User: The target is a peptidylprolyl isomerase from Lysinibacillus: MKKLLFFMFFTVFLFTACHSSTLSITEIEVVPDKVQKAMDEKSTLQLLNVVDQDVSYIVFRSKGTVTVDLETQNNTITIKLDVTNEQDNAIKQHVYKLTLEPHHDTIDIQINGKSTSIDLVTGI

The starting nanobody is: EVQLVESGGGLVQAGGSLRLSCAASGRTFGDIVLGWFRQAPGKERTFVARINLSYLIFYYADSVKGRFTISRDNAKNTVYLQMNSLKPEDTAIYYCAASDDPDSETDYDYWGQGTQVTVSS

Modelled complex:
Amino acid sequence: MKKLLFFMFFTVFLFTACHSSTLSITEIEVVPDKVQKAMDEKSTLQLLNVVDQDVSYIVFRSKGTVTVDLETQNNTITIKLDVTNEQDNAIKQHVYKLTLEPHHDTIDIQINGKSTSIDLVTGI
Amino acid sequence: EVQLVESGGGLVQAGGSLRLSCAASGRTFGDIVLGWFRQAPGKERTFVARINLSYLIFYYADSVKGRFTISRDNAKNTVYLQMNSLKPEDTAIYYCAASDDPDSETDYDYWGQGTQVTVSS
């Protein structure tokens, strides 16, 4: 009797502990089919939010070399895209997977330190 | 004051697609909730989809998840509802609505006049 109750209690805790969401941003090469179908080929900057999940995708099209970083302040996540114009004139598509923590409310995107409007926001 | 104008409704066969547009005018908006609602004949108006532009949060009614996609084009100040895999049950007048309160989920201050969507079997 005590061992069964203790086991059920542990099982509940283990399952809840396995579902952690840590703020991160990663460039991905393999784009999920759901994201690929909703991507707009003409937008320079698109944000795709996965409904009911703590995941968003950022699609950025630019020449040159692009690096990405995150900052947080209060309830705002700032995604910093730094573009250096050292490449051929070819426009490259960058897809970033943004994993959110449950308490972040606002996303700001900066390109070379300048807050930039997202051309298209899409819920998937 | 905000003015909302829906367009893109029409007659379509089951399995087809339509894209509704909701153009907002009257002032510049930063902190606005925009939503789509629909009213089938003889029924109460029901929620379809919502975008909270302040928090970039999206909501869908369960009956349309996976078939409908809400998006916002910032340059045109327009919200879209892409409706795929349409069913006769989707037949309704579709209304665009907006709220100035980013924390509001149910109280919409501005409404469009509606656009008819008819899905034939």
């Amino acid at each position: 009797m005590k061992k069964l109750l203790f086991f059920m209690f542990f099982t509940v805790f283990l399952f809840t502990a396995c579902h952690s969401s840590t703020l991160s941003i990663t460039e991905i090469e393999v784009v999920p089919d759901k994201v690929q179908k909703a991507m707009d080929e003409k937008s320079t900057l698109q944000l795709l939010n996965v409904v009911d999940q703590d995941v968003s995708y950022i699609v950025f099209r630019s020449k040159g070399t692009v690096t990405v970083d995150l900052e947080t302040q209060n309830n705002t996540i700032t995604i910093k895209l730094d573009v250096t114009n050292e490449q051929d004139n070819a426009i490259k598509q960058h897809v970033y997977k943004l994993t959110l923590e449950p308490h972040h409310d606002t996303i700001d995107i900066q390109i070379n330190g300048k807050s930039t409007s997202i051309d298209l926001v899409t819920g998937i | 004051e905000v003015q909302l104008v829906e367009s893109g409704g029409g007659l379509v066969q089951a399995g087809g697609s339509l894209r509704l547009s909701c153009a907002a005018s009257g002032r510049t908006f930063g902190d606005i909730v925009l939503g789509w609602f629909r009213q089938a004949p003889g029924k109460e108006r029901t929620f379809v989809a919502r975008i909270n532009l302040s928090y970039l949060i999206f909501y869908y009614a369960d009956s349309v998840k996976g078939r409908f996609t809400i998006s916002r084009d910032n340059a045109k100040n327009t919200v879209y509802l892409q409706m795929n895999s349409l069913k006769p049950e989707d037949t309704a007048i579709y209304y665009c609505a907006a709220s100035d309160d980013p924390d509001s989920e149910t109280d919409y201050d501005y409404w469009g006049q509606g656009t008819q969507v008819t899905v034939s079997s």

Where do they meet?

Reply: The nanobody's framework lies along the target's last strand. Binder Ile70, Arg72 and Asn74 form backbone hydrogen bonds with target Gly123, Val121 and Asp119, and binder Lys65 forms a salt bridge with target Asp52. In the binder's CDR2 loop, Phe58 rests on target Asn49, Val51 and Val121 through Gly123.

Numbering is sequential along each chain, not an antibody scheme. Every structure and outcome here is predicted, and none is measured.

User: What do binder mutations Ser54 to Tyr, Tyr55 to Leu and Phe58 to Trp do together?

Reply: The design ranks far lower than the start, our baseline. It has no reliable pose, so contacts cannot show which mutation is responsible.

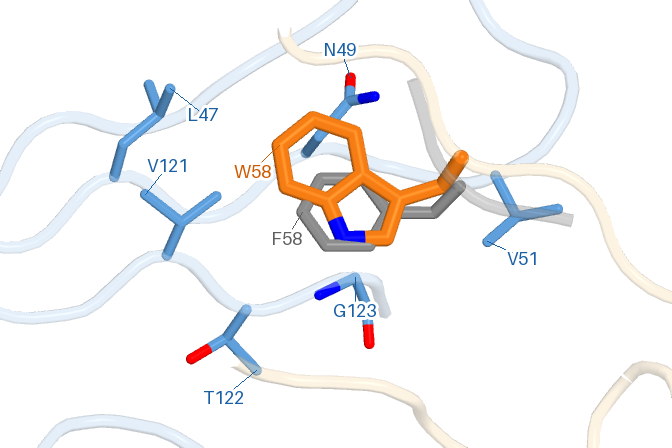
Phe58 to Trp near target Asn49, Val51 and Val121, with the old side chain gray, the new orange and the target blue. Dashes in these pictures mark polar contacts in a single prediction; the description keeps to bonds found in a majority of the models.

User: And Tyr55 to Asn alone?

Reply: The ranking is about level, so the baseline stays. Tyr55 has no consistent partner, whereas Asn meets target Val121, and binder Ser54 and Leu56 engage target Asp105 and Thr106. These additions bring no clear benefit.

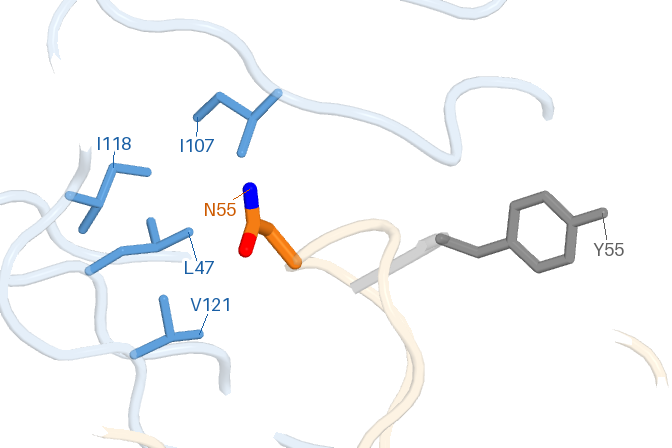
Tyr55 to Asn near target Ile107 and Val121, with the old binder overlaid on the new pose.

User: What about Ile51 to Leu, Tyr55 to Gly and Phe58 to Tyr?

Reply: This trial ranks lower. Of the replaced residues, only Phe58 makes substantial contact, but the variant's placement is uncertain and the cause stays open.

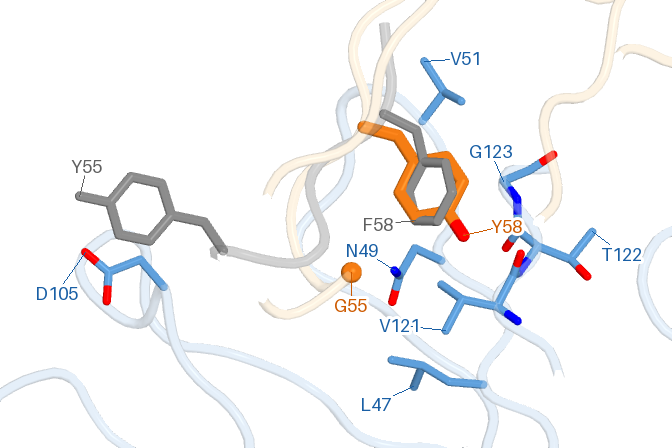
Phe58 to Tyr and Tyr55 to Gly near target Asn49, Asp105 and Val121.

User: Leu53 to Ile, Leu56 to Gly and Phe58 to Lys?

Reply: Together they are predicted to destabilize the complex greatly, leaving no dependable pose. Losing hydrophobic surface at binder positions 56 and 58 may contribute, though neither change is isolated.

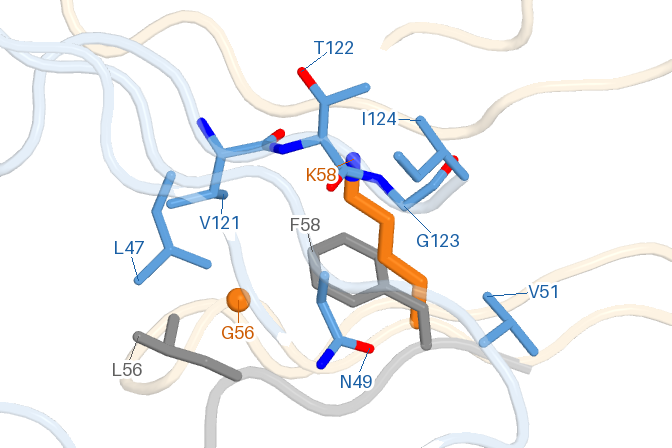
Phe58 to Lys and Leu56 to Gly, overlaid on the earlier pose near target Asn49, Val51 and Val121.

User: How does Leu56 to Arg fare?

Reply: It ranks lower. Leucine only grazes target Asn49, Ile107 and Val121, yet the arginine variant cannot be placed reliably. A long, charged side chain may suit this partly hydrophobic patch poorly.

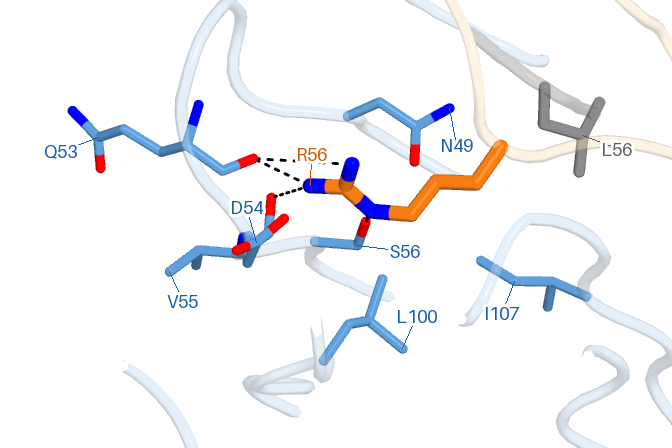
Leu56 to Arg near target Asn49, Leu100 and Ile107.

User: And Leu56 to Gln?

Reply: That also ranks lower, again without a settled pose. Glutamine is neutral, so losing leucine's shape or nonpolar character seems a likelier explanation than charge alone.

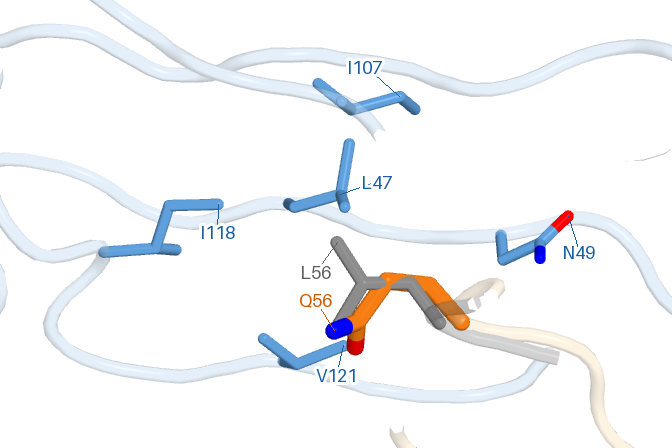
Leu56 to Gln near target Leu47, Ile107 and Val121.

User: What does Tyr55 to Lys do?

Reply: It is predicted to stabilize the complex greatly and becomes the baseline. Where tyrosine has no steady contact, lysine lies against target Asp105, and binder Leu56 gains a backbone hydrogen bond to that aspartate. Opposite charges may help draw the loop in. The gain comes despite lost contacts with target Val121, Asp52 and Ile118, from binder Phe58, Lys65 and Asn74 respectively.

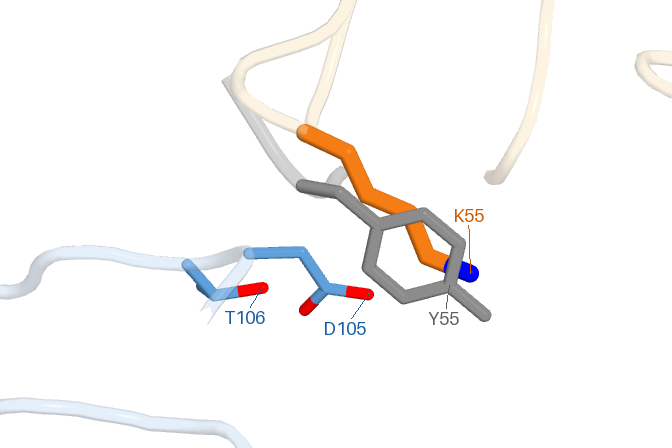
Tyr55 to Lys beside target Asp105 and Thr106.

User: What about Ile51 to Leu, Ser54 to Gly and Lys55 back to Tyr?

Reply: The combination ranks higher, and all three carry forward. Binder Leu51 turns a glancing contact with target Val121 into packing, Gly54 pairs its backbone with target Ile107, and Tyr55 meets target His104 and Asp105. Binder Leu56 trades its hold on target Asp105 for target Leu47 and Val121.

Glycine permits backbone angles that other residues resist, which may let the loop refit, but no single mutation can take the credit.

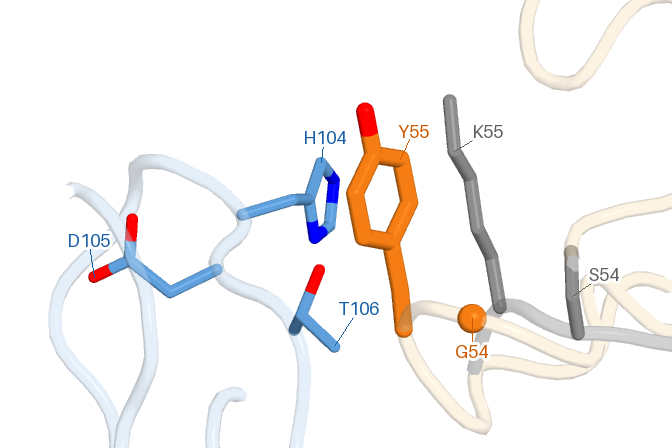
Lys55 to Tyr and Ser54 to Gly near target His104, Asp105 and Thr106.

User: Phe58 to Ser?

Reply: Serine ranks higher and joins the baseline. It gives up the ring's broad packing, keeps a backbone hydrogen bond to target Asn49 and adds another through its hydroxyl. Binder Tyr55 shifts to target Asn49 and Val121, while binder Asn52 bonds to the backbone of target Asp105. A small polar residue apparently leaves the loop room to settle.

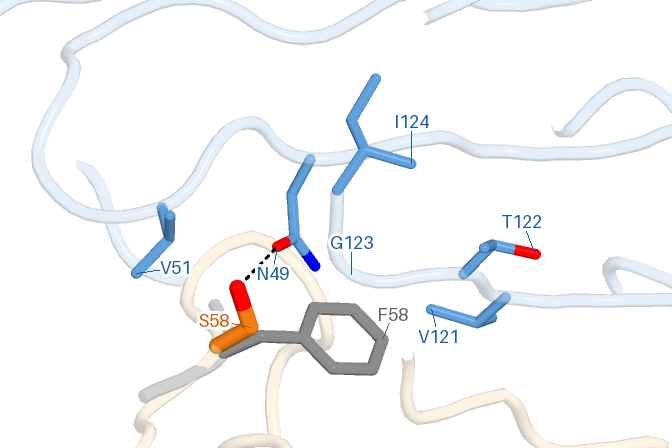
Phe58 to Ser near target Asn49, Val51 and Gly123.

User: How about Ile57 to Leu?

Reply: The ranking hardly moves, and Ile57 stays. Both isomers rest against target Asp105, suggesting that their branching matters little here.

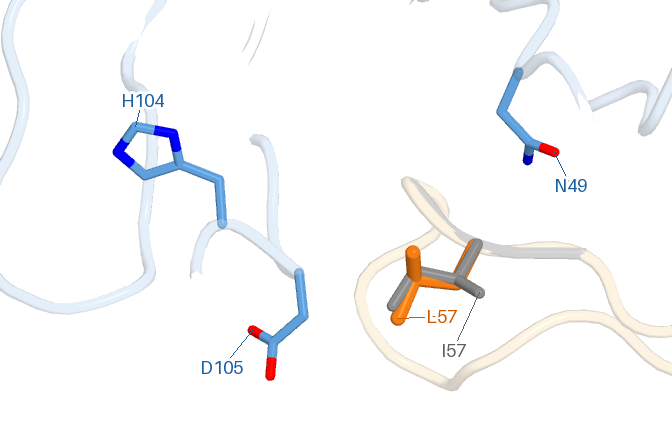
Ile57 to Leu near target His104 and Asp105.

User: And Tyr55 to Phe?

Reply: It ranks about the same, so Tyr55 remains. Either ring covers target Val121, and the backbone bond to target Asn49 persists. The hydroxyl looks dispensable.

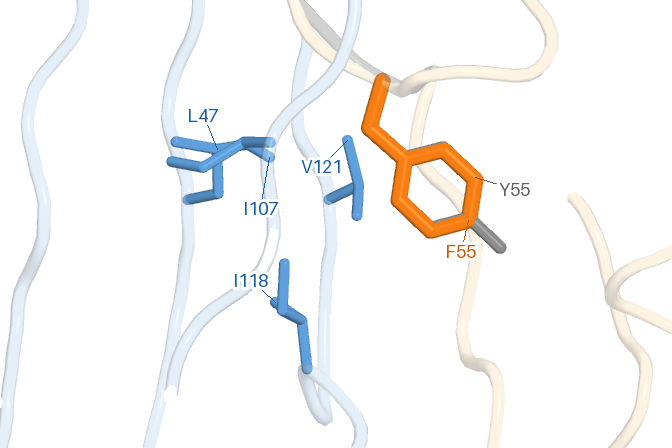
Tyr55 to Phe near target Leu47, Ile118 and Val121.

User: What happens with Ser58 to Tyr?

Reply: The design ranks far lower. Serine's hydrogen bonds to target Asn49 disappear, the ring merely brushes target Val121, and binder Asn52 releases target Asp105. Tyrosine's hydroxyl probably sits too far from the backbone to stand in for serine's.

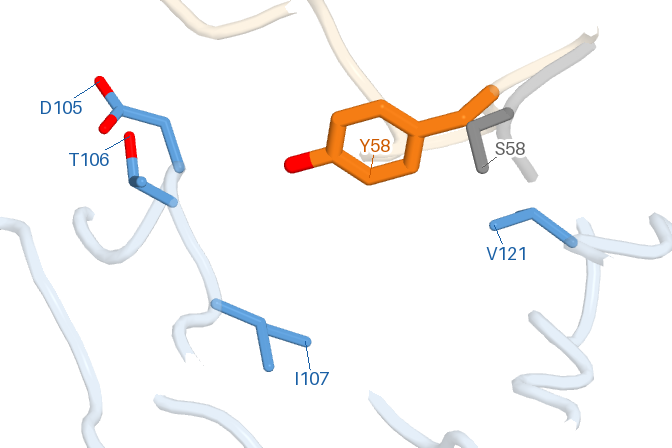
Ser58 to Tyr with target Asp105 and Val121, the old binder overlaid on the new pose.

User: Ser58 to Leu?

Reply: Leucine is predicted to destabilize the complex. It packs against target Asn49, Val51 and Gly123 but loses serine's hydrogen bonds, and binder Tyr60 comes away from target Gly123. The added packing, here and in the framework, seemingly cannot compensate.

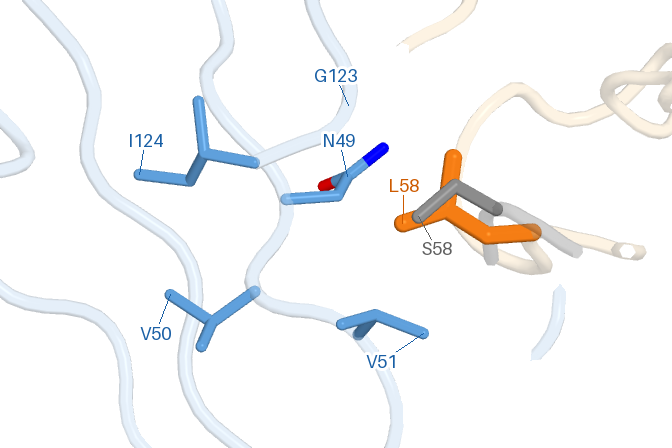
Ser58 to Leu near target Asn49, Val51 and Gly123.

User: What about Asn52 to Lys?

Reply: It ranks lower. A salt bridge with target Asp105 replaces the hydrogen bond to that residue's backbone. The short asparagine may position the loop more precisely than a flexible lysine, even one with an acidic partner.

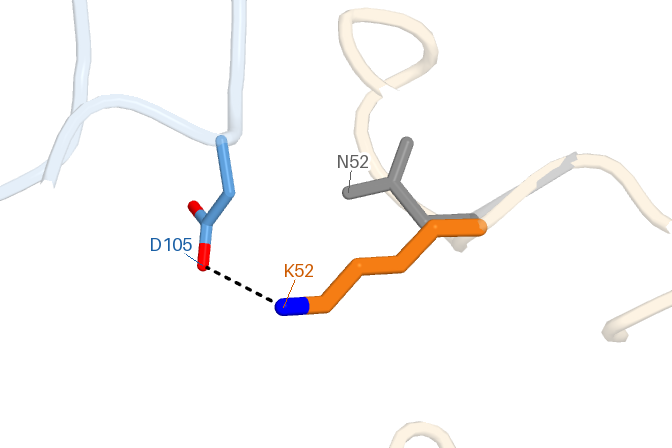
Asn52 to Lys beside target Asp105.

User: And Leu56 to Trp?

Reply: This mutation is predicted to destabilize the complex greatly. In the baseline, leucine nestles among target Leu47, Leu100 and His104 through Ile107, whereas tryptophan reaches only target Leu47 and Val121. Binder Tyr55 changes partners, and binder Asn52 loses its hydrogen bond. The ring is probably too large for leucine's niche.

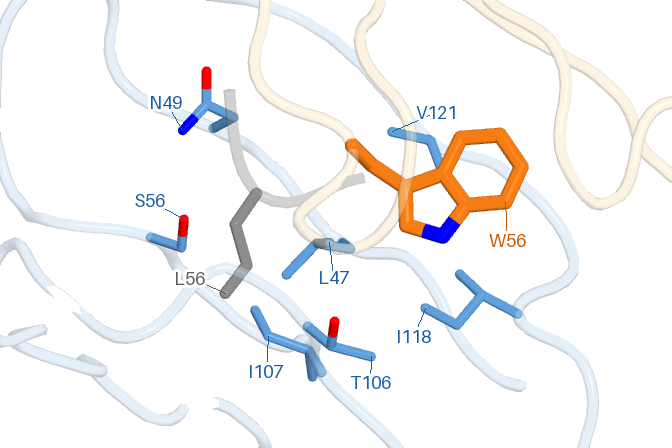
Leu56 to Trp near target Leu47, Ile107 and Val121.

User: How does Gly54 to Glu fare?

Reply: It ranks far lower. Glycine's backbone bonds to target Ile107, while the variant has no trustworthy pose. Crowding, restricted backbone angles or repulsion from target Asp105 are all plausible causes.

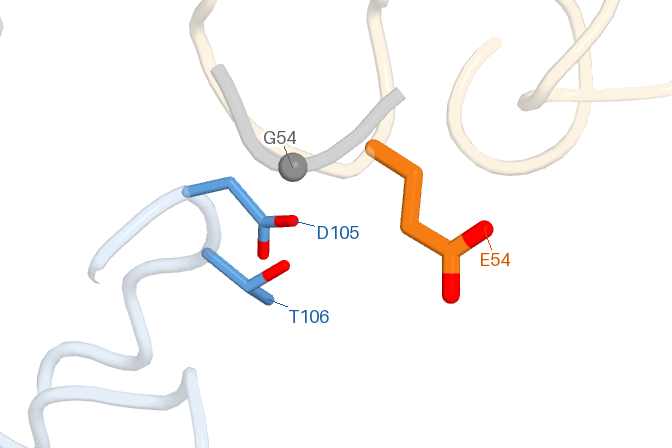
Gly54 to Glu, overlaid on the earlier pose near target Asp105 and Thr106.

User: Leu51 to Val, Leu56 to Lys and Ile57 to Val?

Reply: The trial ranks far lower, with no reliable placement. The valines shorten side chains that touch target Val121 and Asp105, and lysine puts a charge in leucine's place. Their effects cannot be separated.

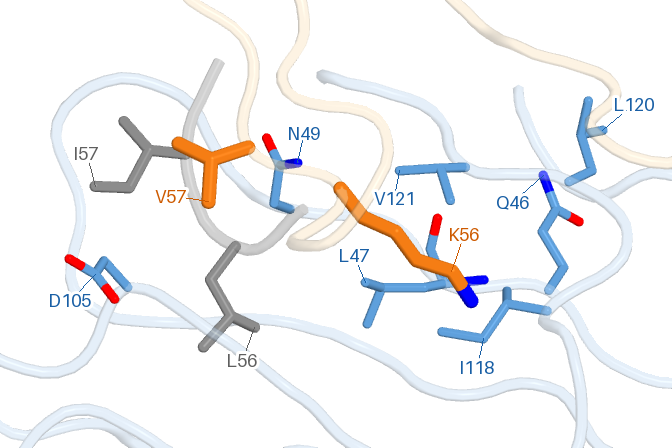
Leu56 to Lys and Ile57 to Val, overlaid on the earlier pose near target Leu47, Asp105 and Val121.

User: Which design is best overall?

Reply: The baseline carrying Ile51 to Leu, Ser54 to Gly and Phe58 to Ser ranks far higher than the start, with a confidently predicted interface. Its sequence is: EVQLVESGGGLVQAGGSLRLSCAASGRTFGDIVLGWFRQAPGKERTFVARLNLGYLISYYADSVKGRFTISRDNAKNTVYLQMNSLKPEDTAIYYCAASDDPDSETDYDYWGQGTQVTVSS

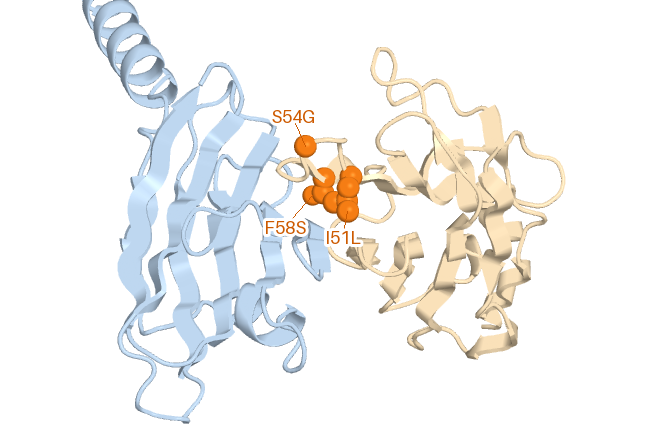
The final complex, with the target pale blue, the binder pale orange and side chains that differ from the start as orange spheres.

User: What does this target want from a binder?

Reply: The predictions favor a framework paired with the target's last strand through binder Ile70, Arg72 and Asn74, supported by binder Tyr60 and Lys65, though no trial mutates these.

In CDR2, they favor Leu56 tucked against target Leu47, Leu100 and Ile107, Gly54 for backbone pairing, and small polar residues for hydrogen bonds: Asn52 to target Asp105 and Ser58 to target Asn49. Binder Leu51 and either Tyr or Phe at 55 cover target Val121, while binder position 57 accepts Ile or Leu.

They disfavor polar, charged or oversized side chains at binder position 56, bulky ones at 58, glutamate at 54 and lysine at 52.